# Design review: a minibinder against a catechol 2,3-dioxygenase-like enzyme

The target was a catechol 2,3-dioxygenase-like lactoylglutathione lyase family enzyme from Actinomycetes.

Target sequence: MTSSLQAVVVDCRNPQAQAAFWAKVLGRTSVERNTDEYLVSDPARQATPLYFMKVPEPRVGKNRLHLDLVTEGALDDEVSRLMALGAHFVEVRQDPATLDNPDTWAVLEDPEGNVFCAASSSTVTGWA

Starting binder sequence: RSPIIEALQTTNEIVKAMSYKDKKELQAIVEDLVKKTEGAIQLAWILTLQIIERNIRLDEEAQ

A model of the two together, with the target as the first chain:
């Protein structure tokens, strides 16, 4: 008997706005639990939800965990979509061409400055 | 190779190198352009504005 990953909890200053952003990013629904707590979930697909909890402190420094997104569409289109939703562009990274299966991905920040990555399934190896 | 991503990367490098004062002046100009444009041109200004705003925030956090 082991634990299951129930949710990824994200501390934030504005949980309603953060949940609205991530719901649009992931194509999910945002649900208010109370004034300070919002859930981004997709019960039909049983995907692990994101849970946004208000904290008084601003983010300081780089987040030690980041979300890693993949889309089946073109990376350009996804980066443009994410920025129009409120993400900030940081950079594009690419593995050296000498690696087996070199990946290309974008580094972005959500509206509160949390770093995350976005990739196209055509530009990354993918995970099991 | 991607023309949109390369433009974003170049724009970010340019804005990052600007002084804080020049970033603030550019922000006001681009905000006005977003208001006065529509469609694909407006989207390009919105993306540019996001880059400017992040780099202003980084400057403010560094002081």
């Amino acid at each position: 008997m082991t634990s299951s990953l129930q949710a990824v909890v994200v501390d934030c200053r504005n949980p309603q706005a953060q949940a609205a952003f991530w719901a649009k990013v992931l194509g999910r629904t945002s649900v208010e639990r109370n004034t300070d707590e919002y859930l981004v979930s997709d019960p039909a697909r049983q995907a692990t939800p994101l849970y946004f909890m208000k904290v008084p402190e601003p983010r300081v420094g780089k987040n030690r965990l980041h979300l890693d997104l993949v889309t089946e569409g073109a990376l350009d289109d996804e980066v443009s979509r994410l920025m129009a939703l409120g993400a900030h562009f940081v950079e594009v990274r690419q593995d050296p061409a000498t690696l087996d299966n070199p990946d290309t991905w974008a580094v972005l920040e959500d509206p509160e400055g949390n770093v995350f990555c976005a990739a196209s399934s055509s530009t990354v190896t993918g995970w099991a | 190779r991607s023309p949109i991503i390369e433009a974003l990367q170049t724009t970010n490098e340019i804005v990052k190198a600007m002084s804080y004062k020049d970033k603030k002046e550019l922000q006001a100009i681009v905000e006005d352009l977003v208001k006065k444009t529509e469609g694909a041109i407006q989207l390009a200004w919105i993306l540019t504005l996001q880059i400017i705003e992040r780099n202003i925030r980084l400057d403010e956090e560094a002081q």

Nothing was measured at the bench; every structure and every effect on binding here was a model's prediction.

## Tyrosine in place of Ile51

The first candidate put tyrosine in place of Ile51, which sat in the binder's third helix and rested against the target's Met83. The predicted verdict was greatly reduced binding relative to the starting design. The model could not place this candidate reliably, so its contacts were unknown. A long, rigid ring may not have fitted where a compact aliphatic side chain had.

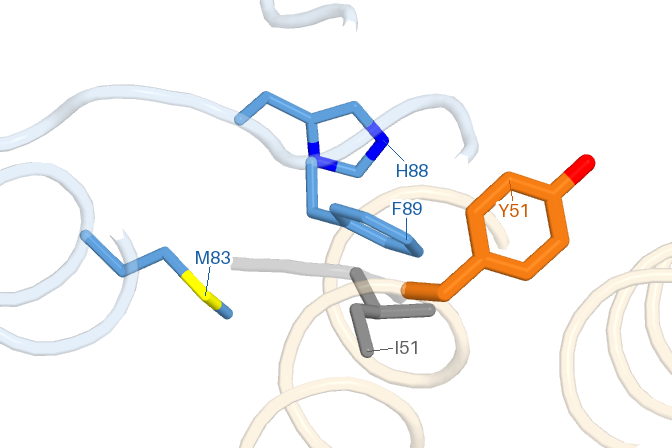
Tyrosine in place of Ile51, with the old side chain gray, the new one orange, and target residues Met83, His88 and Phe89 blue. Dashes in these pictures mark polar contacts in a single prediction; only those that persist from model to model count as bonds in the text.

## Leucine in place of Arg54

Arg54, in the binder's third helix, lay across the target's His88, Val90 and Glu109 and formed a salt bridge with the glutamate. On this prediction, leucine in its place would make binding weaker, so arginine stayed. No dependable structure emerged, but leucine is short and uncharged, and losing the salt bridge was a likely cost.

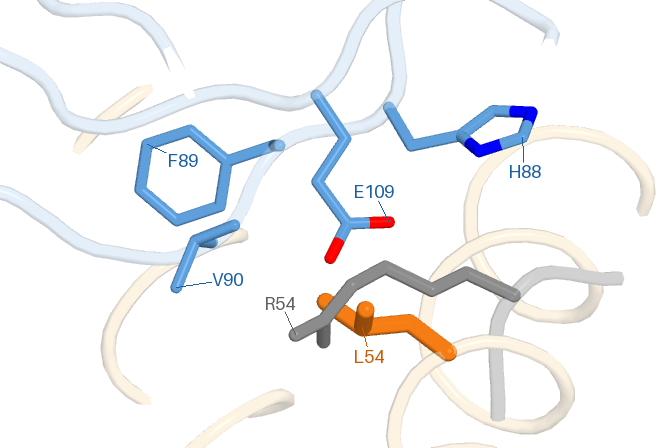
Leucine in place of Arg54, beside target residues His88, Phe89, Val90 and Glu109.

## Asparagine in place of Gln9, methionine in place of Asn12, lysine in place of Arg54

This candidate combined asparagine at binder position 9, methionine at 12 and lysine at 54. In the first helix, Gln9 had touched the target's Phe89 and hydrogen-bonded to its Val92 backbone, while Asn12 had bonded to its Val90 backbone. Arg54 had paired with the target's Glu109.

Introduced together, the mutations produced a predicted loss in binding and were dropped. The binding geometry was uncertain, and no one mutation could be blamed, although methionine lacks the amide with which Asn12 had engaged the target's strand.

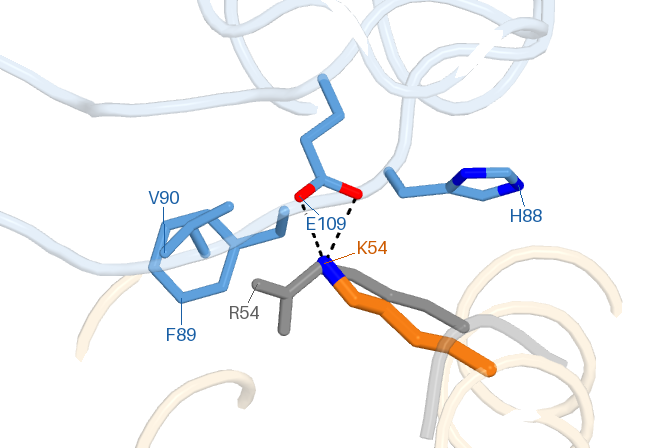
Lysine in place of Arg54, with target residues His88, Phe89, Val90 and Glu109.

## Tyrosine in place of Ser2, tryptophan in place of Ile5 and Arg54

Here tyrosine replaced the binder's Ser2, a loop residue hydrogen-bonded to the target's Asp76. Tryptophan replaced both Ile5, which met the target's Leu75, Asp76 and Val92 from the first helix, and the salt-bridging Arg54.

The candidate was predicted to bind more loosely, and the starting design remained the best so far. The model settled on no clear arrangement. Crowding by the rings and the loss of polar partners were both plausible, but could not be separated.

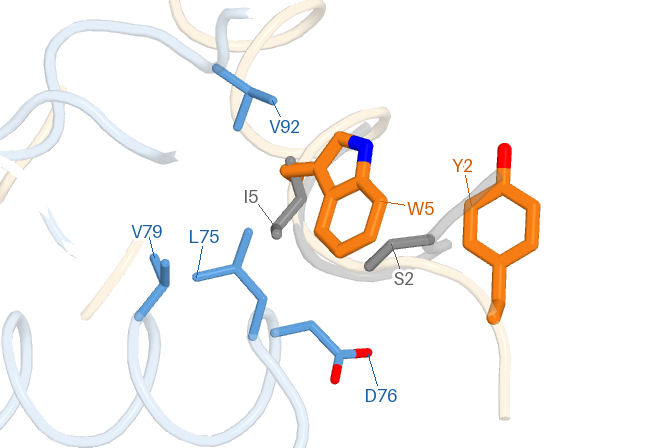
Tryptophan in place of Ile5 and tyrosine in place of Ser2, near target residues Leu75, Asp76, Val79 and Val92.

## Asparagine in place of Gln50

Gln50, in the binder's third helix, touched the target's Met83, Gly86 and His88 and hydrogen-bonded to the histidine. The variant with asparagine there was computed to bind more tightly than the starting design, and it became the best design so far.

Asn50 stayed against the target's Met83 and His88 and formed hydrogen bonds to the backbone of its Met83 and Ala87. The binder's Asn12 also gained contact with the target's Phe89. Shortening the side chain by one methylene apparently set the amide at a better distance from the target's main chain.

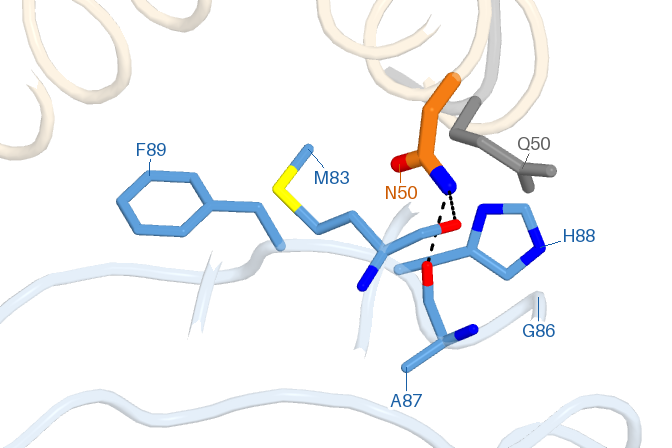
Asparagine in place of Gln50, among target residues Met83, Gly86, Ala87, His88 and Phe89.

## Phenylalanine in place of Asn50

The next mutation put phenylalanine in place of the binder's new Asn50, with its bonds to the target backbone at Met83 and Ala87. The predicted outcome was a steep decline in binding, and asparagine was kept. No trustworthy complex was obtained. Phenylalanine's side chain cannot make those hydrogen bonds, and it was probably too large for a site that had preferred asparagine to glutamine.

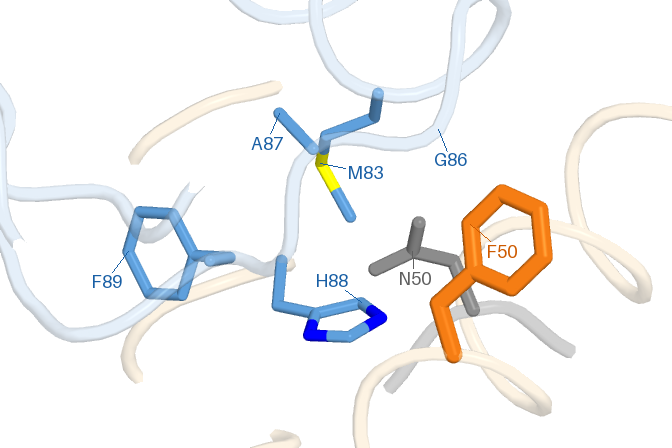
Phenylalanine in place of Asn50, among target residues Met83, Gly86, Ala87, His88 and Phe89.

## Leucine in place of Ile5

In the best design so far, the binder's Ile5 sat against the target's Leu75, Asp76, Val79 and Val92. The computed verdict on leucine in its place was improved binding, and the mutation was carried forward.

Leu5 touched the same residues. Nearby, the binder's Ser2 gained contact with the target's Asp76, while the backbone of its Ile4 lost a hydrogen bond to that aspartate. These shifts did not clearly explain the gain. Leucine may have fitted the mostly hydrophobic patch better, or helped through its greater preference for helices.

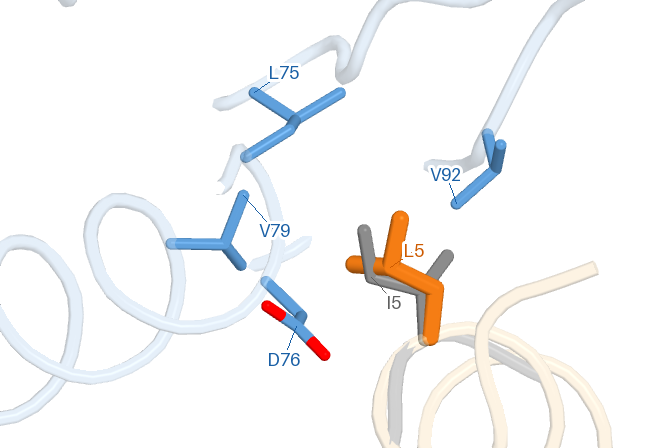
Leucine in place of Ile5, with target residues Leu75, Asp76, Val79 and Val92.

## Lysine in place of Leu8

Leu8, in the binder's first helix, leaned on the target's Met83 and Phe89. On this prediction, lysine there would make binding far weaker, so leucine was retained. The candidate's placement was too uncertain to read contacts from. Burying a charge against nonpolar side chains, with nothing to replace its surrounding water, was the likely penalty.

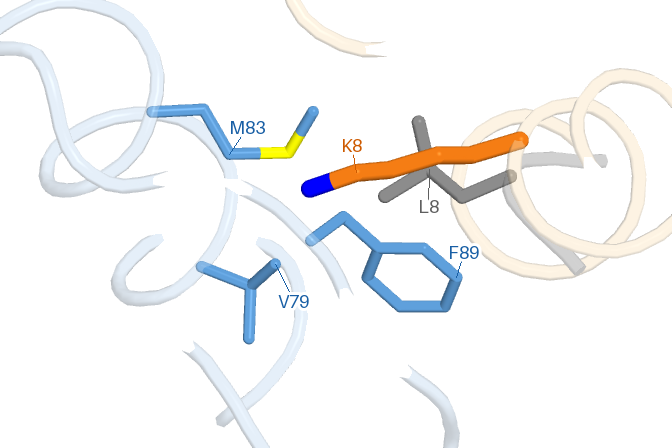
Lysine in place of Leu8, overlaid on the earlier design's pose, with target residues Val79, Met83 and Phe89.

## Leucine in place of Arg1

Arg1, in the loop at the binder's amino terminus, had no lasting contact with the target. Introduced into the best design so far, leucine in its place produced a predicted gain in binding and was adopted. Leu1 reached Val92 and Gln94 on a target strand, which suggested that it extended the nonpolar surface already offered by the binder's Leu5.

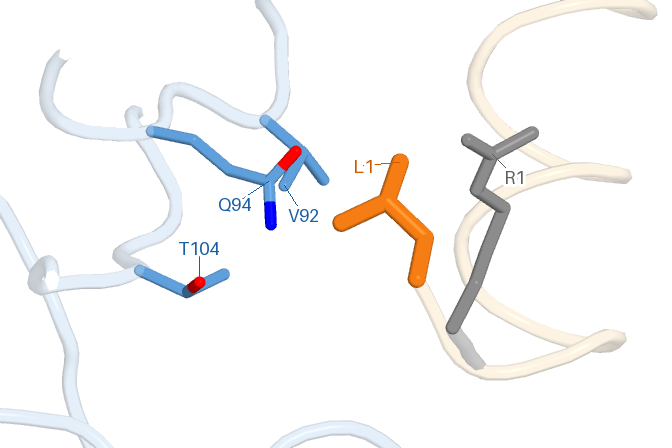
Leucine in place of Arg1, near target residues Val92, Gln94 and Thr104.

## Threonine in place of Ile41

Ile41 belonged to the binder's third helix and did not engage the target. With threonine in its place, the candidate was expected to bind much like the best design so far, and it was not taken up. Thr41 also stayed clear of the target, probably why the added polarity mattered little.

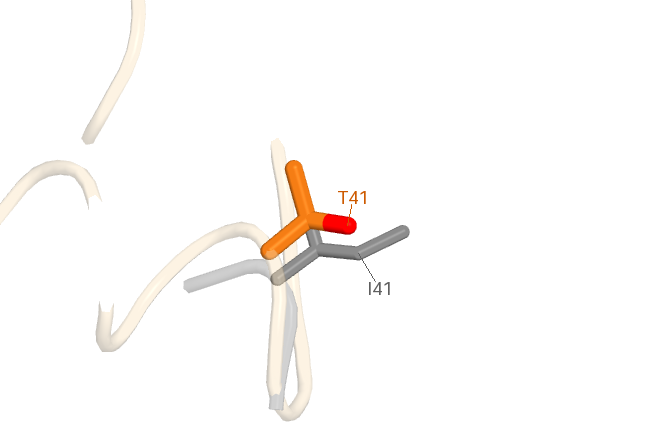
Threonine in place of Ile41, with no target residue close enough to be drawn.

## Phenylalanine in place of Ile4, aspartate in place of Glu6, histidine in place of Asn55

This candidate carried phenylalanine at position 4 and aspartate at 6 in the binder's first helix, with histidine at 55 in the third. Ile4 had touched the target's Asp76, whereas Glu6 and Asn55 had no regular partner on the target. The variant was predicted to bind more tightly than the best design so far, and all three mutations went forward.

Phe4 spread along the target's helix over Asp76, Val79 and Ser80, while Asp6 and His55 remained off the interface. The binder's Leu5 and Leu47 lost touch with the target's Asp76 and Ser80, respectively. The ring's broader coverage was a plausible contribution, but none of the mutations was tested alone.

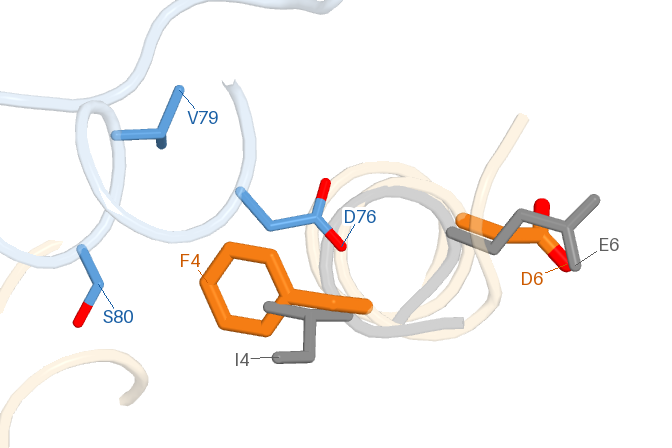
Phenylalanine in place of Ile4 and aspartate in place of Glu6, with target residues Asp76, Val79 and Ser80.

## Glutamate in place of Leu1, isoleucine in place of Phe4, aspartate in place of Arg57

Glutamate replaced the binder's Leu1, then touching the target's Val92, and isoleucine replaced Phe4 on the target's Asp76, Val79 and Ser80. Aspartate replaced Arg57, a third-helix residue that formed a salt bridge with the target's Glu109 while lying near its like-charged Arg59. The modelled outcome was a large decline in binding, and the set was discarded.

Neither Glu1 nor Asp57 held on to the target, and Ile4 reached only its Asp76. The binder's Leu5 regained that aspartate, but Asn50 lost a hydrogen bond to the target's Phe89 backbone and Arg54 no longer nestled against its Glu109. Reduced nonpolar contact and the missing Arg57 salt bridge may both have contributed, outweighing any relief from charge repulsion.

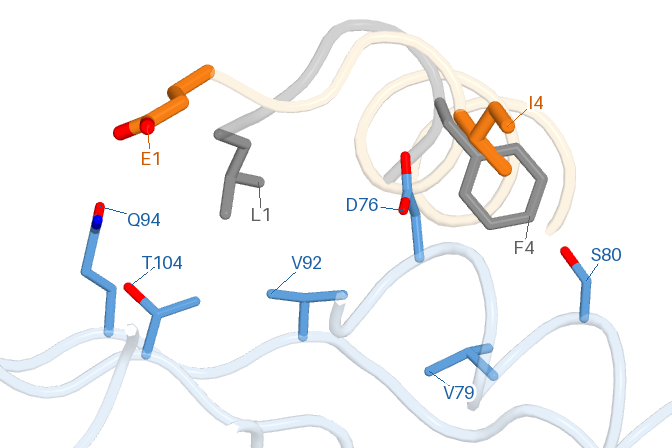
Isoleucine in place of Phe4 and glutamate in place of Leu1, with target residues Asp76, Val79, Ser80, Val92, Gln94 and Thr104.

## Glutamine in place of Asp6

Asp6, in the binder's first helix, made no sustained contact with the target. The predicted verdict on glutamine in its place was essentially unchanged binding, so aspartate stayed. Gln6 found no partner either, although the binder's Leu47 picked up the target's Ser80. A negative charge at this position appeared dispensable.

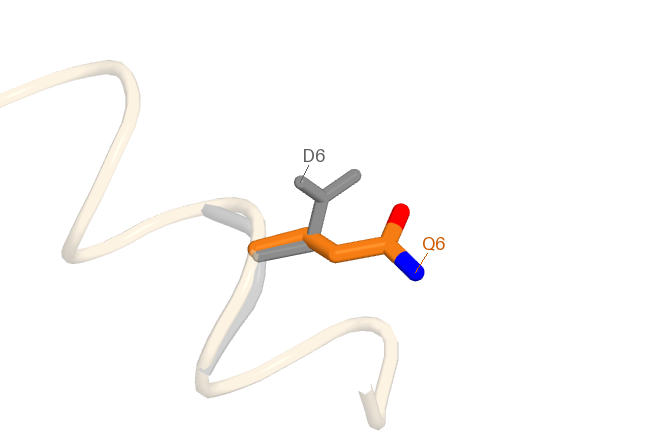
Glutamine in place of Asp6, with no target residue near enough to show.

## Glutamate in place of Leu33

Leu33 lay in the binder's second helix, away from the target. On this prediction, glutamate there would make binding no different to speak of, and it was not kept. Glu33 was likewise out of contact, so its charge was presumably too distant to affect the interface.

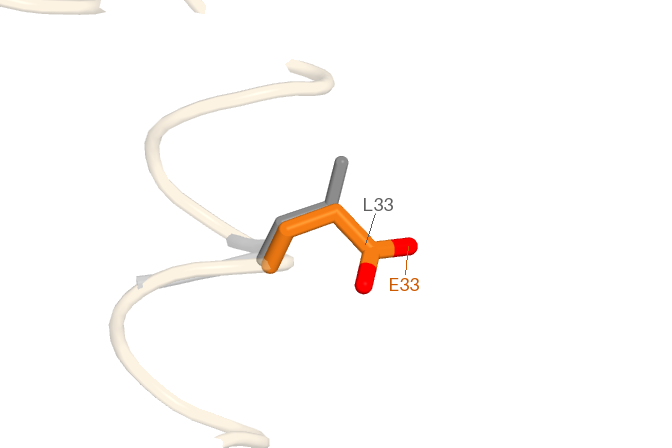
Glutamate in place of Leu33, with no target residue within drawing range.

## Phenylalanine in place of Gln9

The binder's Gln9 now lay against the target's Glu91 and Val92 and hydrogen-bonded to the Val92 backbone. Introduced into the best design so far, phenylalanine in its place produced a computed loss in binding and was set aside.

Phe9 only grazed the target's Phe89. The binder's Asn50 lost its bond to that residue's backbone, while Leu47 gained contact with the target's Ser80. The ring seemed to give up a hydrogen bond to the strand for very little nonpolar contact.

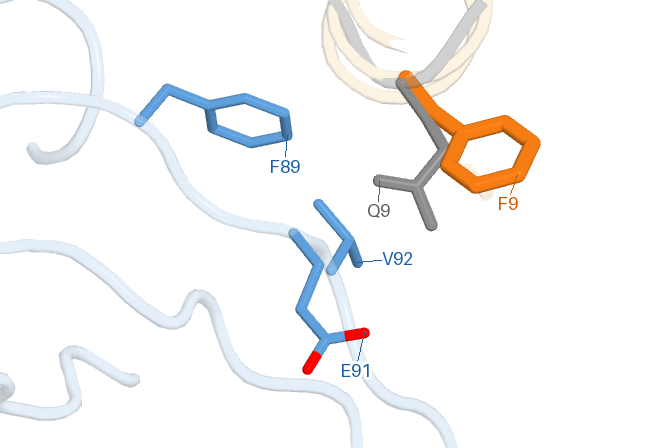
Phenylalanine in place of Gln9, beside target residues Phe89, Glu91 and Val92.

## Tyrosine in place of Asn12

Asn12, a turn further along the binder's first helix, touched the target's Phe89 and hydrogen-bonded to its Val90 backbone. With tyrosine in its place, the candidate was predicted to bind far more loosely, and asparagine stayed.

Tyr12 contacted both target residues but lacked the backbone bond, and other contacts shifted. The binder's Gln9 traded contact with the target's Val92 for Phe89, while Asn50 and Ile51 lost close contact with the target's His88 and Phe89, respectively. Leu47 reached the target's Ser80, and Asn50 bonded to its Met83 backbone. The bulky ring probably both removed a polar anchor and disturbed the seating of the two helices.

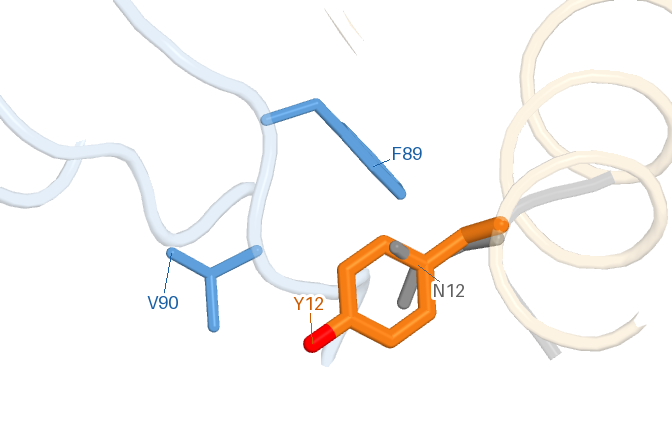
Tyrosine in place of Asn12, beside target residues Phe89 and Val90.

## Glutamate in place of Asp32

Asp32, in the binder's second helix, had no partner on the target. The variant with glutamate there was modelled as binding about as tightly as the best design so far and was not carried forward. Glu32 kept the charge and stayed outside the interface, which likely left little to change.

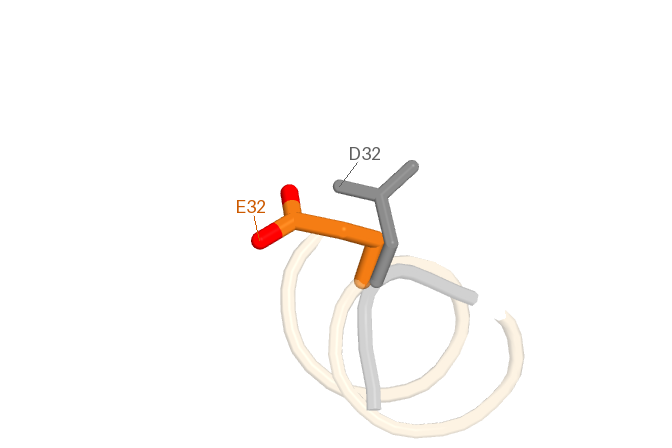
Glutamate in place of Asp32, with no target residue close enough to appear.

## Asparagine in place of Gln9

This candidate put asparagine alone in place of the binder's Gln9, which touched the target's Glu91 and Val92 and bonded to the latter's backbone. The predicted outcome was no appreciable change in binding, and glutamine remained.

Asn9 preserved both the contact and the hydrogen bond with the target's Val92. The binder's Leu5 and Leu47 gained the target's Asp76 and Ser80, while Phe4 and Asn50 eased away from its Val79 and His88. Either amide seemed able to serve the strand. This pointed toward the mutations at 12 or 54 as the trouble in the earlier combination, though the surrounding design had since changed.

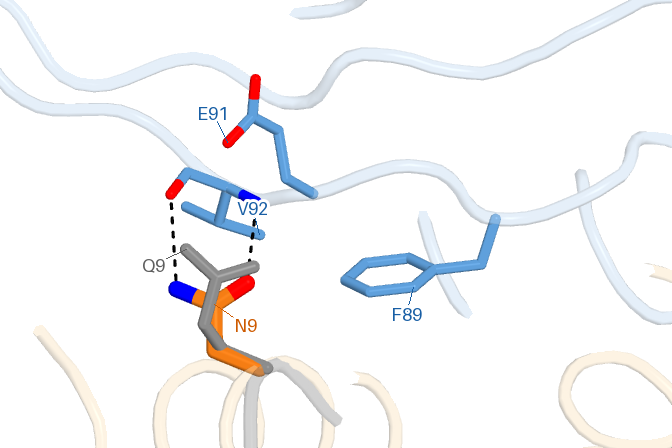
Asparagine in place of Gln9, beside target residues Phe89, Glu91 and Val92.

## Phenylalanine in place of Leu47

Leu47, in the binder's third helix, rested on the target's Met83. The computed verdict on phenylalanine in its place was roughly unchanged binding, so leucine was kept. Phe47 touched the target's Ser80 as well as Met83, while the binder's Gln9 sat less closely against the target's Val92. The site apparently had room for a ring but drew no net benefit from it.

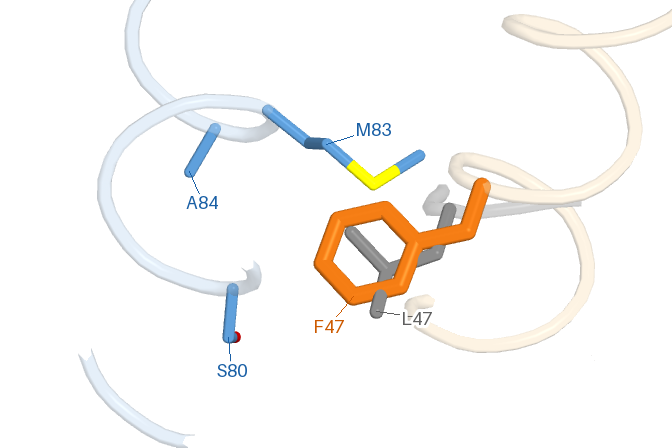
Phenylalanine in place of Leu47, with target residues Ser80, Met83 and Ala84.

## The overall best design

The best design was the candidate that introduced Phe4, Asp6 and His55 on top of Asn50, Leu5 and Leu1. It was predicted to bind far better than the starting design, and its interface was modelled with confidence.

Final binder sequence: LSPFLDALQTTNEIVKAMSYKDKKELQAIVEDLVKKTEGAIQLAWILTLNIIERHIRLDEEAQ

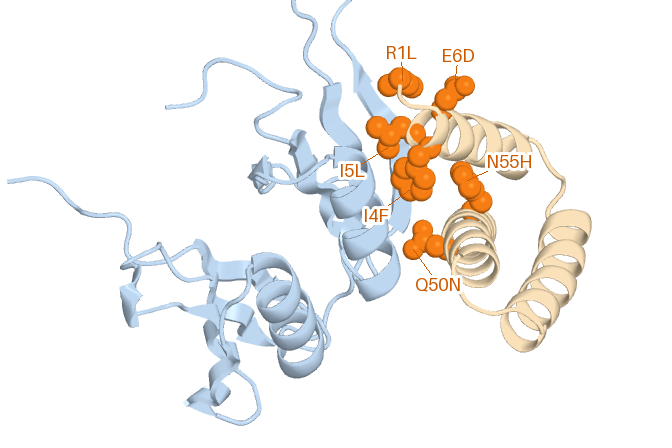
The whole final complex, with the target pale blue, the binder pale orange and the side chains that differ from the start as orange spheres.

## What this target wanted from a binder

The predictions favored hydrophobic side chains over the target's Leu75, Val79, Met83, Phe89 and Val92. Leucines at binder positions 1, 5 and 8 supplied much of that surface, joined by Phe4, whose benefit was seen only in combination. From the third helix, Ile51 was much preferred to tyrosine, while position 47 accepted leucine or phenylalanine.

Where the target offered its backbone, from Ala87 to Val92, the predictions favored amides: glutamine or asparagine at binder position 9, and asparagine at 12 and 50. They also supported keeping the binder's Arg54 beside the target's Glu109. The binder's Arg57 shared that glutamate and its Ser2 bonded to the target's Asp76, though neither was varied alone.

The changes to avoid, on these predictions, were aromatic rings at binder positions 9, 12, 50 and 51, lysine in the hydrophobic site at 8, and removal of the positive charge facing the target's Glu109. Single mutations at binder positions 6, 32, 33 and 41, all off the interface, left predicted binding about the same.